# A nanobody against a MarR family regulator

A phenylalanine on the target's C-terminal helix is the landmark of this site, which also takes in an earlier stretch bearing histidines, a tyrosine and charged residues. The target is a MarR family winged helix-turn-helix transcriptional regulator from Bacillota, and the binder is a nanobody (VHH).

Target sequence: MEYNNNFLHWFKQIGEMIEKNGNSKLKDFGLTLSQCHILVYLRHKEEFQASYKEIETISKVAQSSAASMISRLEARGFVKTFTAKTDKRIKLLELTELGKSCVEATAKYIDELENELFEKLTEEEKQTLFVLLIKITN

Starting nanobody: QVQLQESGGGLVQAGGSLRLSCAASGSISSSDDMGWYRQAPGKQREFVAISNNKYIAYAGSVKGRFTISRDNAKNTVYLQMNSLEPEDTAVYYCNVRKYGLQYWGQGTQVTVSA

Predicted complex (target, then binder):
């Protein structure tokens, strides 16, 4: 198999396309796709709270990068940060009411991103792809 | 955090039916994946069925015999298993996939006797 036909290149290209198009759709909200994912994660958490450690884990980034993304979200008023009552060394963040509204307002653009990605596939092809992706990520 | 609690496993004769249930704690969106995997002794864990608000998919070996369904109000996924065969004997695991993270139940034993 030639290097250009390697699935690693295709997955990298798809990932870059998703990030570029997602950031473009979210530009008017002042968000990157990565930042939007943090807000969506918080929206589904009990009390809308998470630790900085959780954000590092779900974002798959270094501690300094997670802290930078959280700082930008706080500056925009989408989250507030504080320390845990049980341990002052544990840093937490919580989605604000403005953050909740932002998640709701951006939801349709995230759906559009997926729809555009799979626009040329049939339903059967999408289902097959879904099963295959589950297999290789398990 | 998501915690999963499975029920409905047991012993059944070939040709019979069972319904597995898995209740999830925590906040689960209809767009999150909920599904079932199984592992027979000495084999790798294999995919059985999965569902979200856009897709439902089955392993070929169970298609037409097993049906996955969800009750989003109860955060519960079900697996209706009909026409069971001895080869379906396995530990069945509930799985939730949310934001690239996976959560697994402890499993429930299904044993199909000849």
């Amino acid at each position: 198999m030639e290097y250009n036909n390697n699935f690693l290149h295709w997955f990298k290209q798809i990932g870059e396309m998703i990030e570029k198009n997602g950031n473009s759709k979210l530009k008017d909200f002042g968000l990157t796709l990565s930042q939007c994912h943090i807000l969506v994660y918080l929206r589904h958490k009990e009390e809308f709270q998470a630790s900085y450690k959780e954000i590092e884990t779900i974002s798959k980034v270094a501690q300094s990068s997670a802290a930078s993304m959280i700082s930008r979200l706080e500056a925009r008023g989408f989250v507030k940060t504080f320390t845990a009552k049980t341990d002052k060394r544990i840093k937490l963040l919580e989605l604000t009411e403005l953050g909740k509204s932002c998640v709701e307002a951006t939801a349709k653009y995230i759906d559009e991103l997926e729809n555009e990605l799979f626009e040329k596939l049939t339903e059967e092809e999408k289902q097959t792809l879904f099963v295959l992706l589950i297999k290789i990520t398990n | 955090q998501v915690q999963l609690q499975e029920s409905g496993g047991g012993l059944v004769q070939a040709g019979g039916s069972l319904r597995l249930s898995c209740a999830a704690s925590g906040s689960i969106s209809s767009s999150d994946d909920m599904g079932w995997y199984r592992q027979a002794p000495g084999k790798q864990r294999e995919f059985v069925a999965i569902s979200n608000n856009k897709y439902i998919a089955y392993a070929g070996s169970v298609k037409g015999r097993f049906t996955i369904s969800r009750d989003n109000a109860k955060n519960t996924v079900y697996l209706q298993m009909n026409s069971l065969e001895p080869e379906d004997t396995a530990v069945y695991y509930c799985n939730v996939r949310k934001y690239g993270l996976q959560y697994w139940g402890q499993g429930t034993q299904v044993t199909v006797s000849a």

All structures and binding changes here were computed, not measured, and reflect how a structure prediction model judged each variant's interface. Numbering runs sequentially along each chain and follows no antibody scheme.

## CDR3 and CDR1

The first design made the substitution Y99->S in CDR3. The starting nanobody could not be placed reliably on the target, so the tyrosine had no assignable contacts. Predicted affinity decreased. The serine variant could not be placed either, leaving no structural explanation.

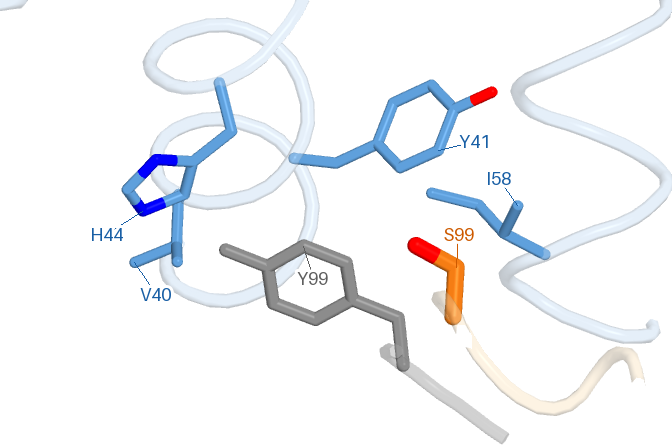
Y99->S near target V40, Y41, H44 and I58, with the old side chain gray, the new one orange and target residues blue. The close-ups each come from a single predicted structure, whose polar contacts are dashed; only those that persist from model to model count as bonds in the text.

L101->R, also made on the starting sequence, put a positive charge in place of a CDR3 leucine whose partners were unknown. Predicted binding was essentially unchanged, and the pose stayed uncertain.

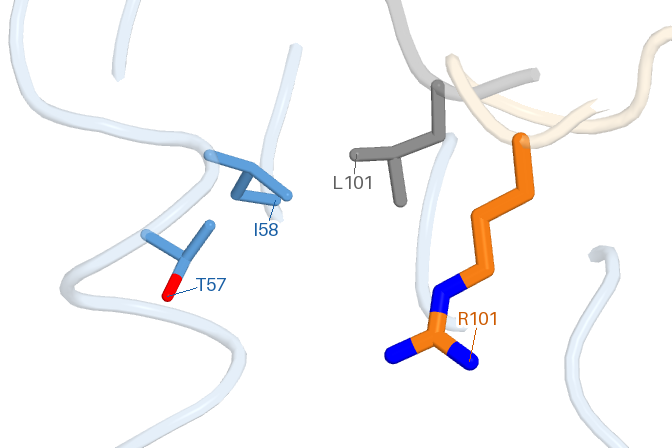
L101->R beside target T57 and I58.

S27->D replaced a CDR1 serine of the starting nanobody, again without known contacts. This was predicted to improve binding, and it became the best design so far. The nanobody now had a defined pose, with D27 forming a salt bridge to target K45. That pairing probably helped locate the loop, despite the like charge of target E54 nearby.

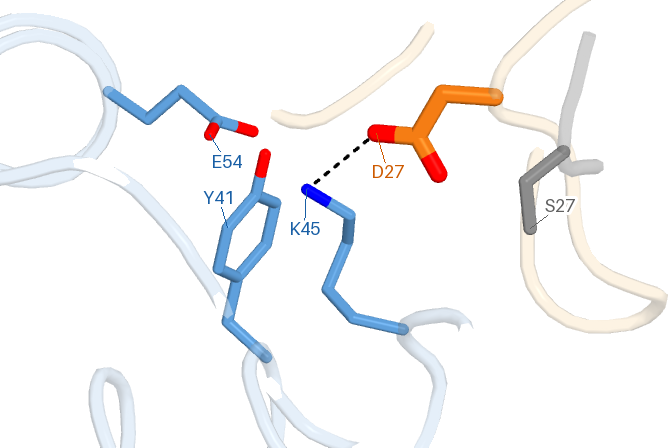
S27->D with target Y41, K45 and E54, the old binder laid onto the new pose.

D27->S/S29->P/Y99->F removed that aspartate, changed a serine that grazed target H44, and took the hydroxyl off a tyrosine lying against target H37, Y41 and I58. Predicted affinity held about level, so the D27 design stayed. S27 had no lasting contact, P29 rested on target H44, and F99 met target V40 and Y41. New packing may have offset the lost salt bridge, though the effects cannot be separated.

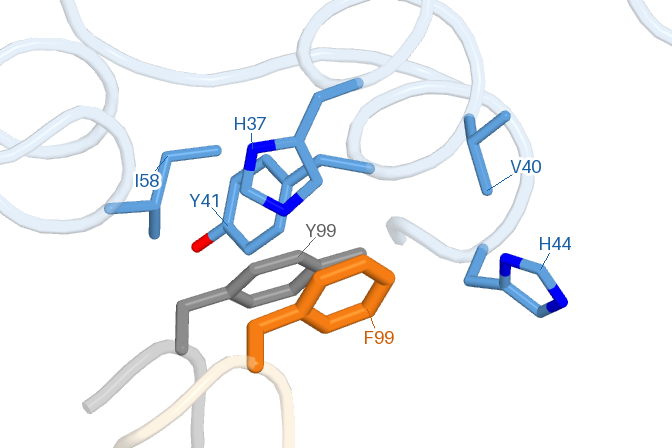
Y99->F among target H37, V40, Y41, H44 and I58.

## CDR2 and the C-terminal helix

I56->H, made on the D27 design, changed a residue whose backbone hydrogen-bonded to target Q127. It made no appreciable difference to predicted binding and was not kept. The histidine only brushed Q127, suggesting that the backbone bond mattered little in this setting.

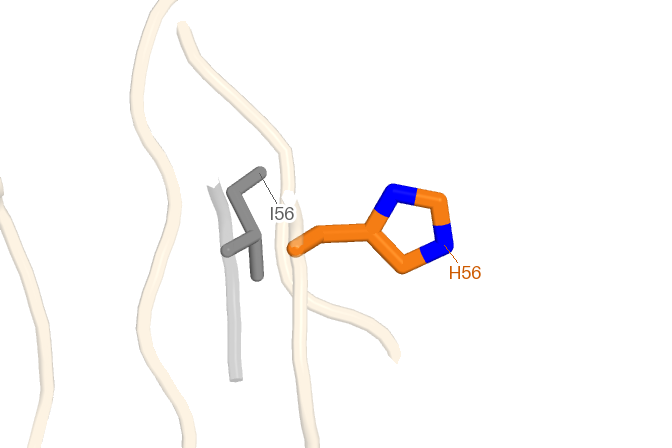
I56->H, with no target residue close enough to be drawn.

Y55->I removed a tyrosine that hydrogen-bonded to target E114 and packed against both E114 and F130. Predicted binding was weaker than for the D27 design, and no reliable pose remained. A short, branched side chain presumably could not replace the ring's reach or its hydroxyl.

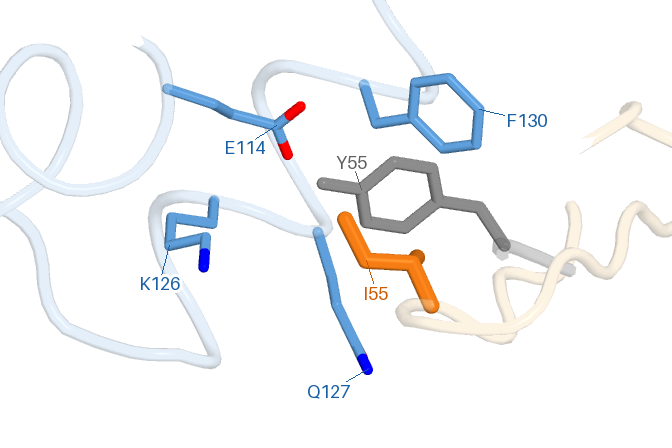
Y55->I near target E114, K126, Q127 and F130.

## CDR3 against target H37 and Y41

Y99->R, again on the D27 design, exchanged the ring that sat against target H37, Y41 and I58 for a long, positive side chain. Predicted affinity decreased sharply. The variant could not be placed with confidence, but a flexible, charged group seems a poor match for this largely aromatic and nonpolar patch.

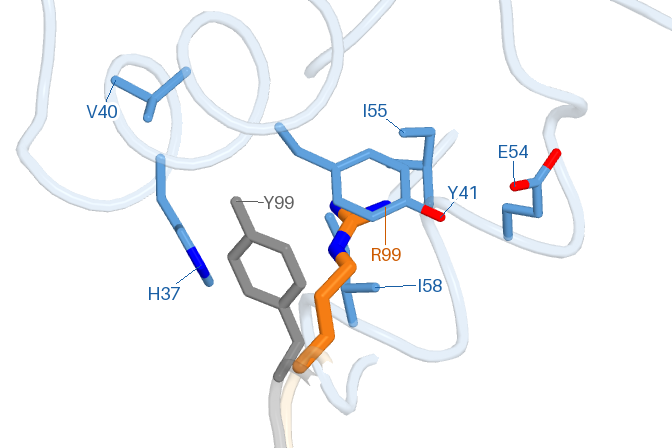
Y99->R laid onto the earlier pose, with target H37, V40, Y41, E54, I55 and I58.

Y99->Q replaced the same ring with a neutral amide. It was predicted to destabilize the complex greatly, and the pose was again unresolved. Since glutamine is uncharged, arginine's charge was probably not the whole problem.

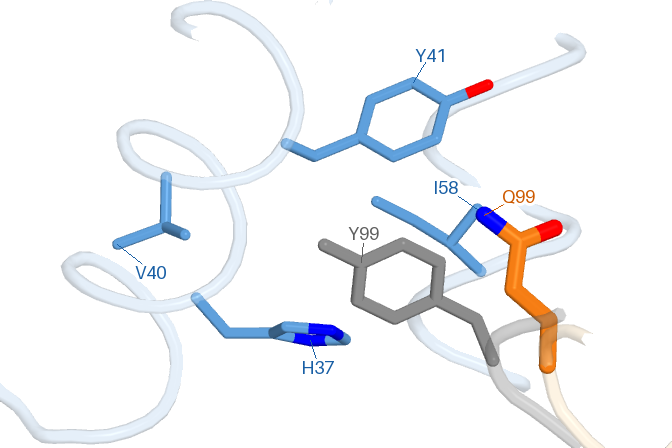
Y99->Q near target H37, V40, Y41 and I58.

Y99->T put a small, branched residue in that tyrosine's place. Predicted binding was weaker, though the drop was less severe, and there was no dependable pose. Serine, arginine, glutamine and threonine all lack a broad ring, which is the simplest inference for their shared direction. The D27 design remained the best so far.

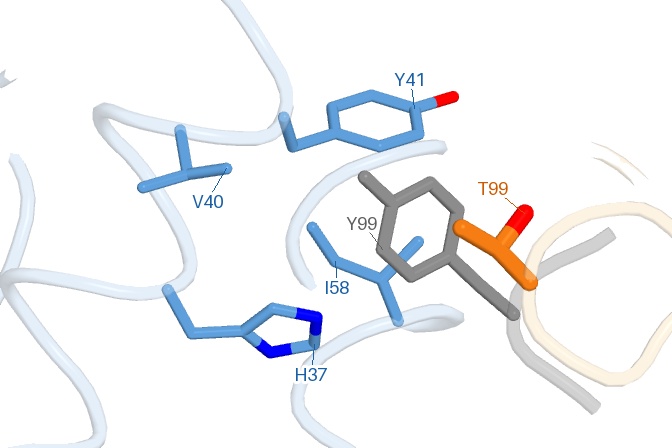
Y99->T near target H37, V40, Y41 and I58.

## The loops around target H44 and F130

S29->P/D33->P/Y99->F was made with D27 in place. Beforehand, S29 just reached target H44, D33 had no stable partner, and Y99 lay against target H37, Y41 and I58. Predicted affinity increased greatly, and all three substitutions were carried forward.

P29 packed against target H44, P33 lightly touched target F130 and I134, and F99 fitted among target H37, V40, Y41 and H44. Elsewhere, binder D27 gained a hydrogen bond to H44, binder N52 met F130, and binder Y55 met target K126. Binder K54 lost its salt bridge to target D111, and Y55 its hydrogen bond to target E114. The prolines may have stiffened CDR1 in a useful shape. The earlier design with P29 and F99 lacked both D27 and P33, so no single substitution can take the credit.

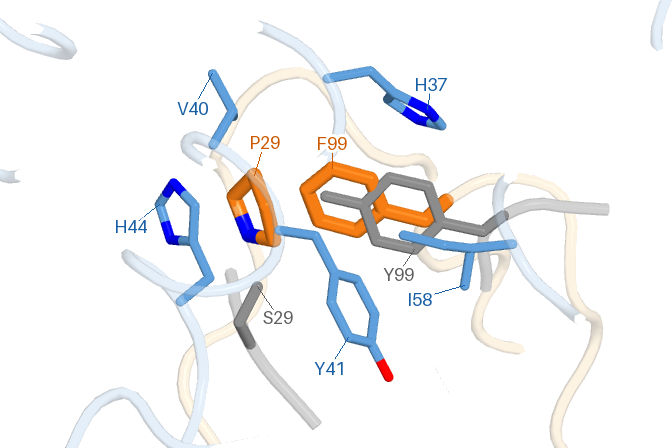
Y99->F and S29->P with target H37, V40, Y41, H44 and I58.

I56->H was then tried on this new background, where the isoleucine's backbone still bonded to target Q127. The substitution was predicted to stabilize the complex, giving a new best design so far. H56 kept the backbone bond, while binder Y55 gained a hydrogen bond to target E123 and binder K54 lost a salt bridge to target E114. The benefit may have come indirectly, from a shift in CDR2. The same substitution had been neutral earlier, so its effect appears to depend on the surrounding design.

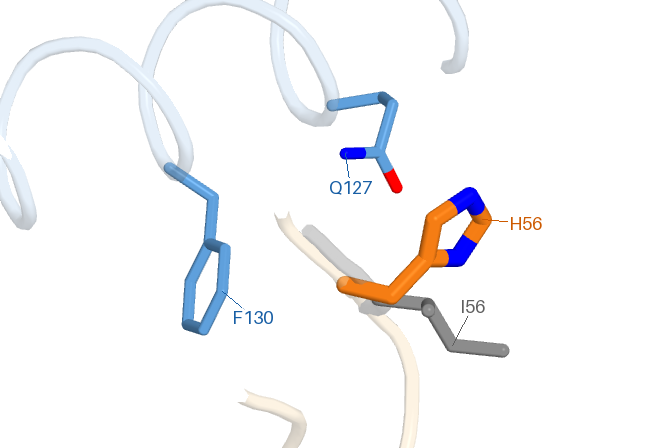
I56->H beside target Q127 and F130.

S51->D, made on the H56 design, changed a CDR2 serine at the edge of target F130. Predicted binding was much weaker. The aspartate found no consistent partner, and binder K98 lost its hydrogen bond to the backbone of target H44. An unpaired charge beside a nonpolar surface is costly and may have disturbed the wider fit.

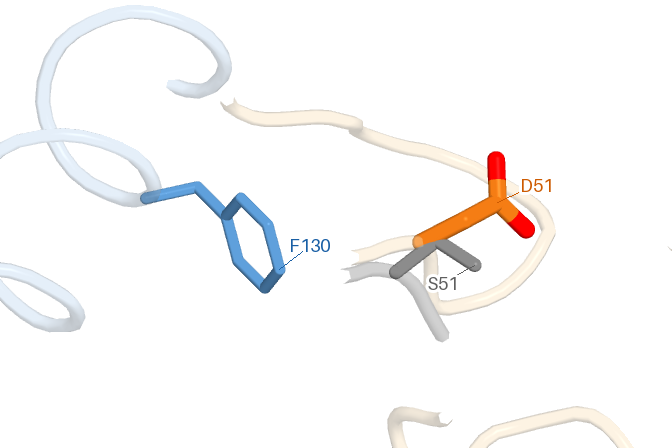
S51->D beside target F130.

## Both sides of the interface

D27->I/F99->M/L101->Y also started from the H56 design. There, D27 hydrogen-bonded to and packed against target H44, F99 contacted target H37, V40, Y41 and H44, and L101 leaned on target T57. The combination was predicted to impair binding severely. I27 kept only the packing, M99 reached just H37 and Y41, and binder K98 lost its bond to H44. Y101 bonded to the T57 backbone and lay against target T57, I58 and K60. Those additions apparently did not make up for the losses around H44, although the blame cannot be assigned to one substitution.

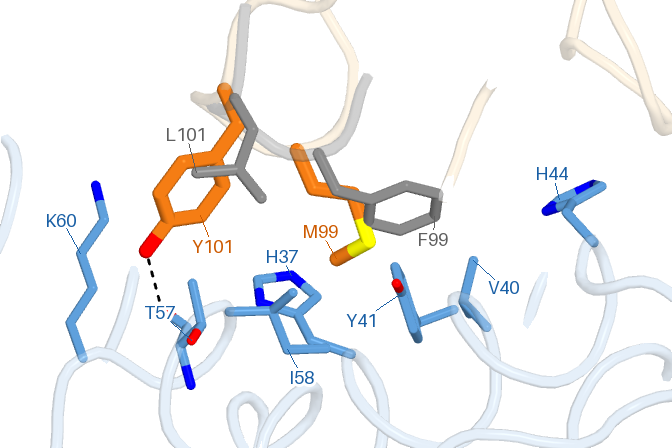
F99->M and L101->Y with target H37, V40, Y41, H44, T57, I58 and K60.

Y55->W/H56->I/F99->Y enlarged the residue that bonded to target E123 and covered target K126, Q127 and F130. It also reverted H56, with its backbone bond to Q127, and F99 in the patch around target Y41. Predicted affinity fell far below that of the H56 design, and no trustworthy pose emerged. I56 and Y99 had both allowed a defined pose before, which makes tryptophan's bulk a suspect, but it was never tested alone.

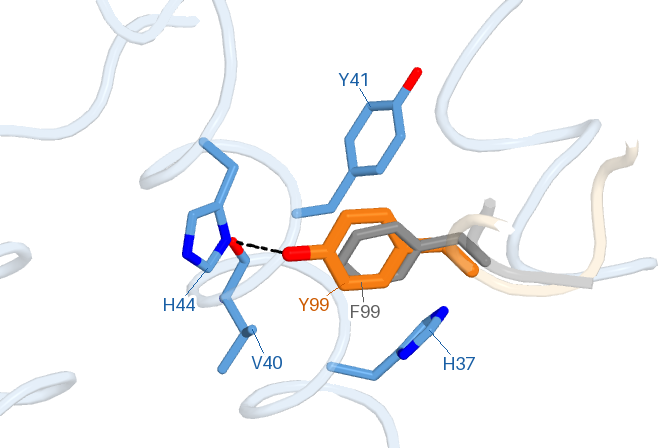
F99->Y near target H37, V40, Y41 and H44.

H56->L changed only the histidine whose backbone bonded to target Q127. Predicted affinity decreased. That bond survived, binder K54 regained its salt bridge to target E114, and binder R97 bonded to the backbone of target I134. However, the hydrogen bonds from binder Y37 to target N138 and from binder Y55 to target E123 disappeared. On this background, histidine may support a better CDR2 position than either leucine or isoleucine.

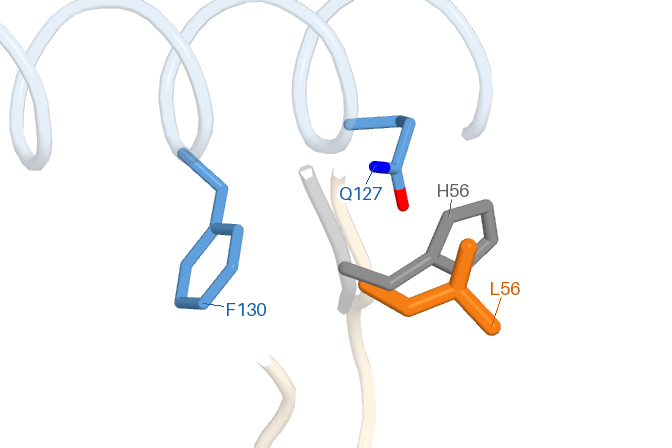
H56->L beside target Q127 and F130.

P29->L/H56->I/K98->S, again from the H56 design, replaced the proline resting on target H44, the histidine bonded to target Q127, and the lysine bonded to the H44 backbone. It was predicted to destabilize the complex. L29 and I56 kept their predecessors' contacts, but S98 had no regular partner. Binder F99 came away from H44, and binder Y37 lost its bond to target N138. New hydrogen bonds, from binder R97 to the target I134 backbone and from the binder G100 backbone to target K60, seemingly failed to compensate.

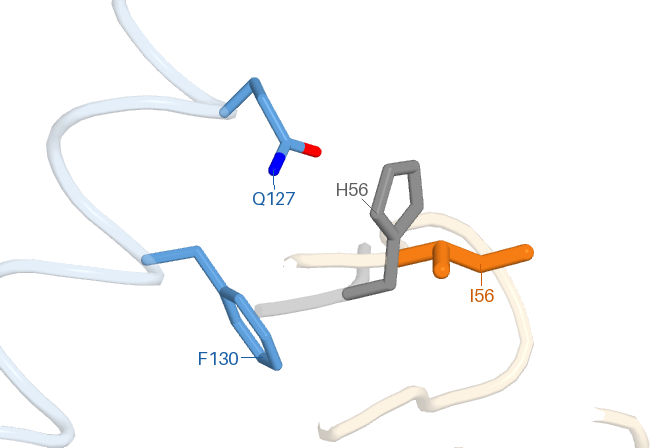
H56->I beside target Q127 and F130.

## What this target wants from a binder

The best design overall was the H56 design, carrying S27->D/S29->P/D33->P/I56->H/Y99->F. Its predicted binding was far stronger than that of the start, and its interface was modelled with confidence.

Final nanobody: QVQLQESGGGLVQAGGSLRLSCAASGDIPSSDPMGWYRQAPGKQREFVAISNNKYHAYAGSVKGRFTISRDNAKNTVYLQMNSLEPEDTAVYYCNVRKFGLQYWGQGTQVTVSA

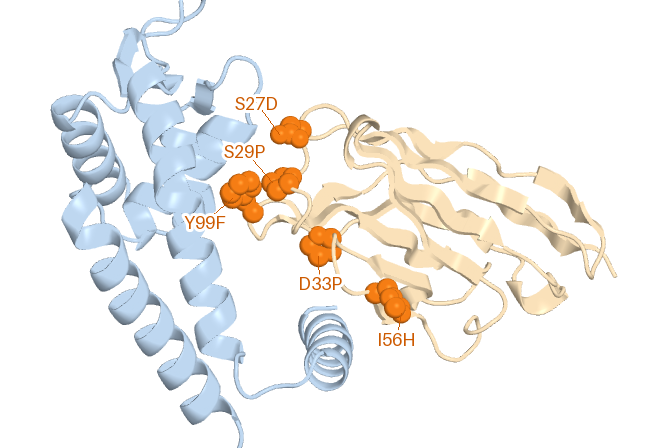
The whole final complex, with the target pale blue, the binder pale orange and side chains that differ from the start as orange spheres.

The predictions favor a binder that covers two patches. At target H37, V40, Y41 and H44, they favor an aromatic ring at binder position 99, phenylalanine in the best design. Aspartate at 27 and lysine at 98 supply hydrogen bonds to H44, while proline at 29 packs against it.

On the C-terminal helix, target F130, V131 and I134 are best met by mostly nonpolar surface, supplied by binder P33, F47, I50, Y55 and A57. Hydrogen bonds border this patch, running from binder Y55, the H56 backbone, R97 and Y37 to target E123, Q127, T137 and N138, respectively.

The predictions argue against small, polar or charged replacements for the ring at 99, aspartate at 51 and isoleucine at 55. Once the prolines and F99 are present, they also prefer histidine to an aliphatic residue at 56, and they disfavor combinations that give up contacts with target H44 for new ones elsewhere.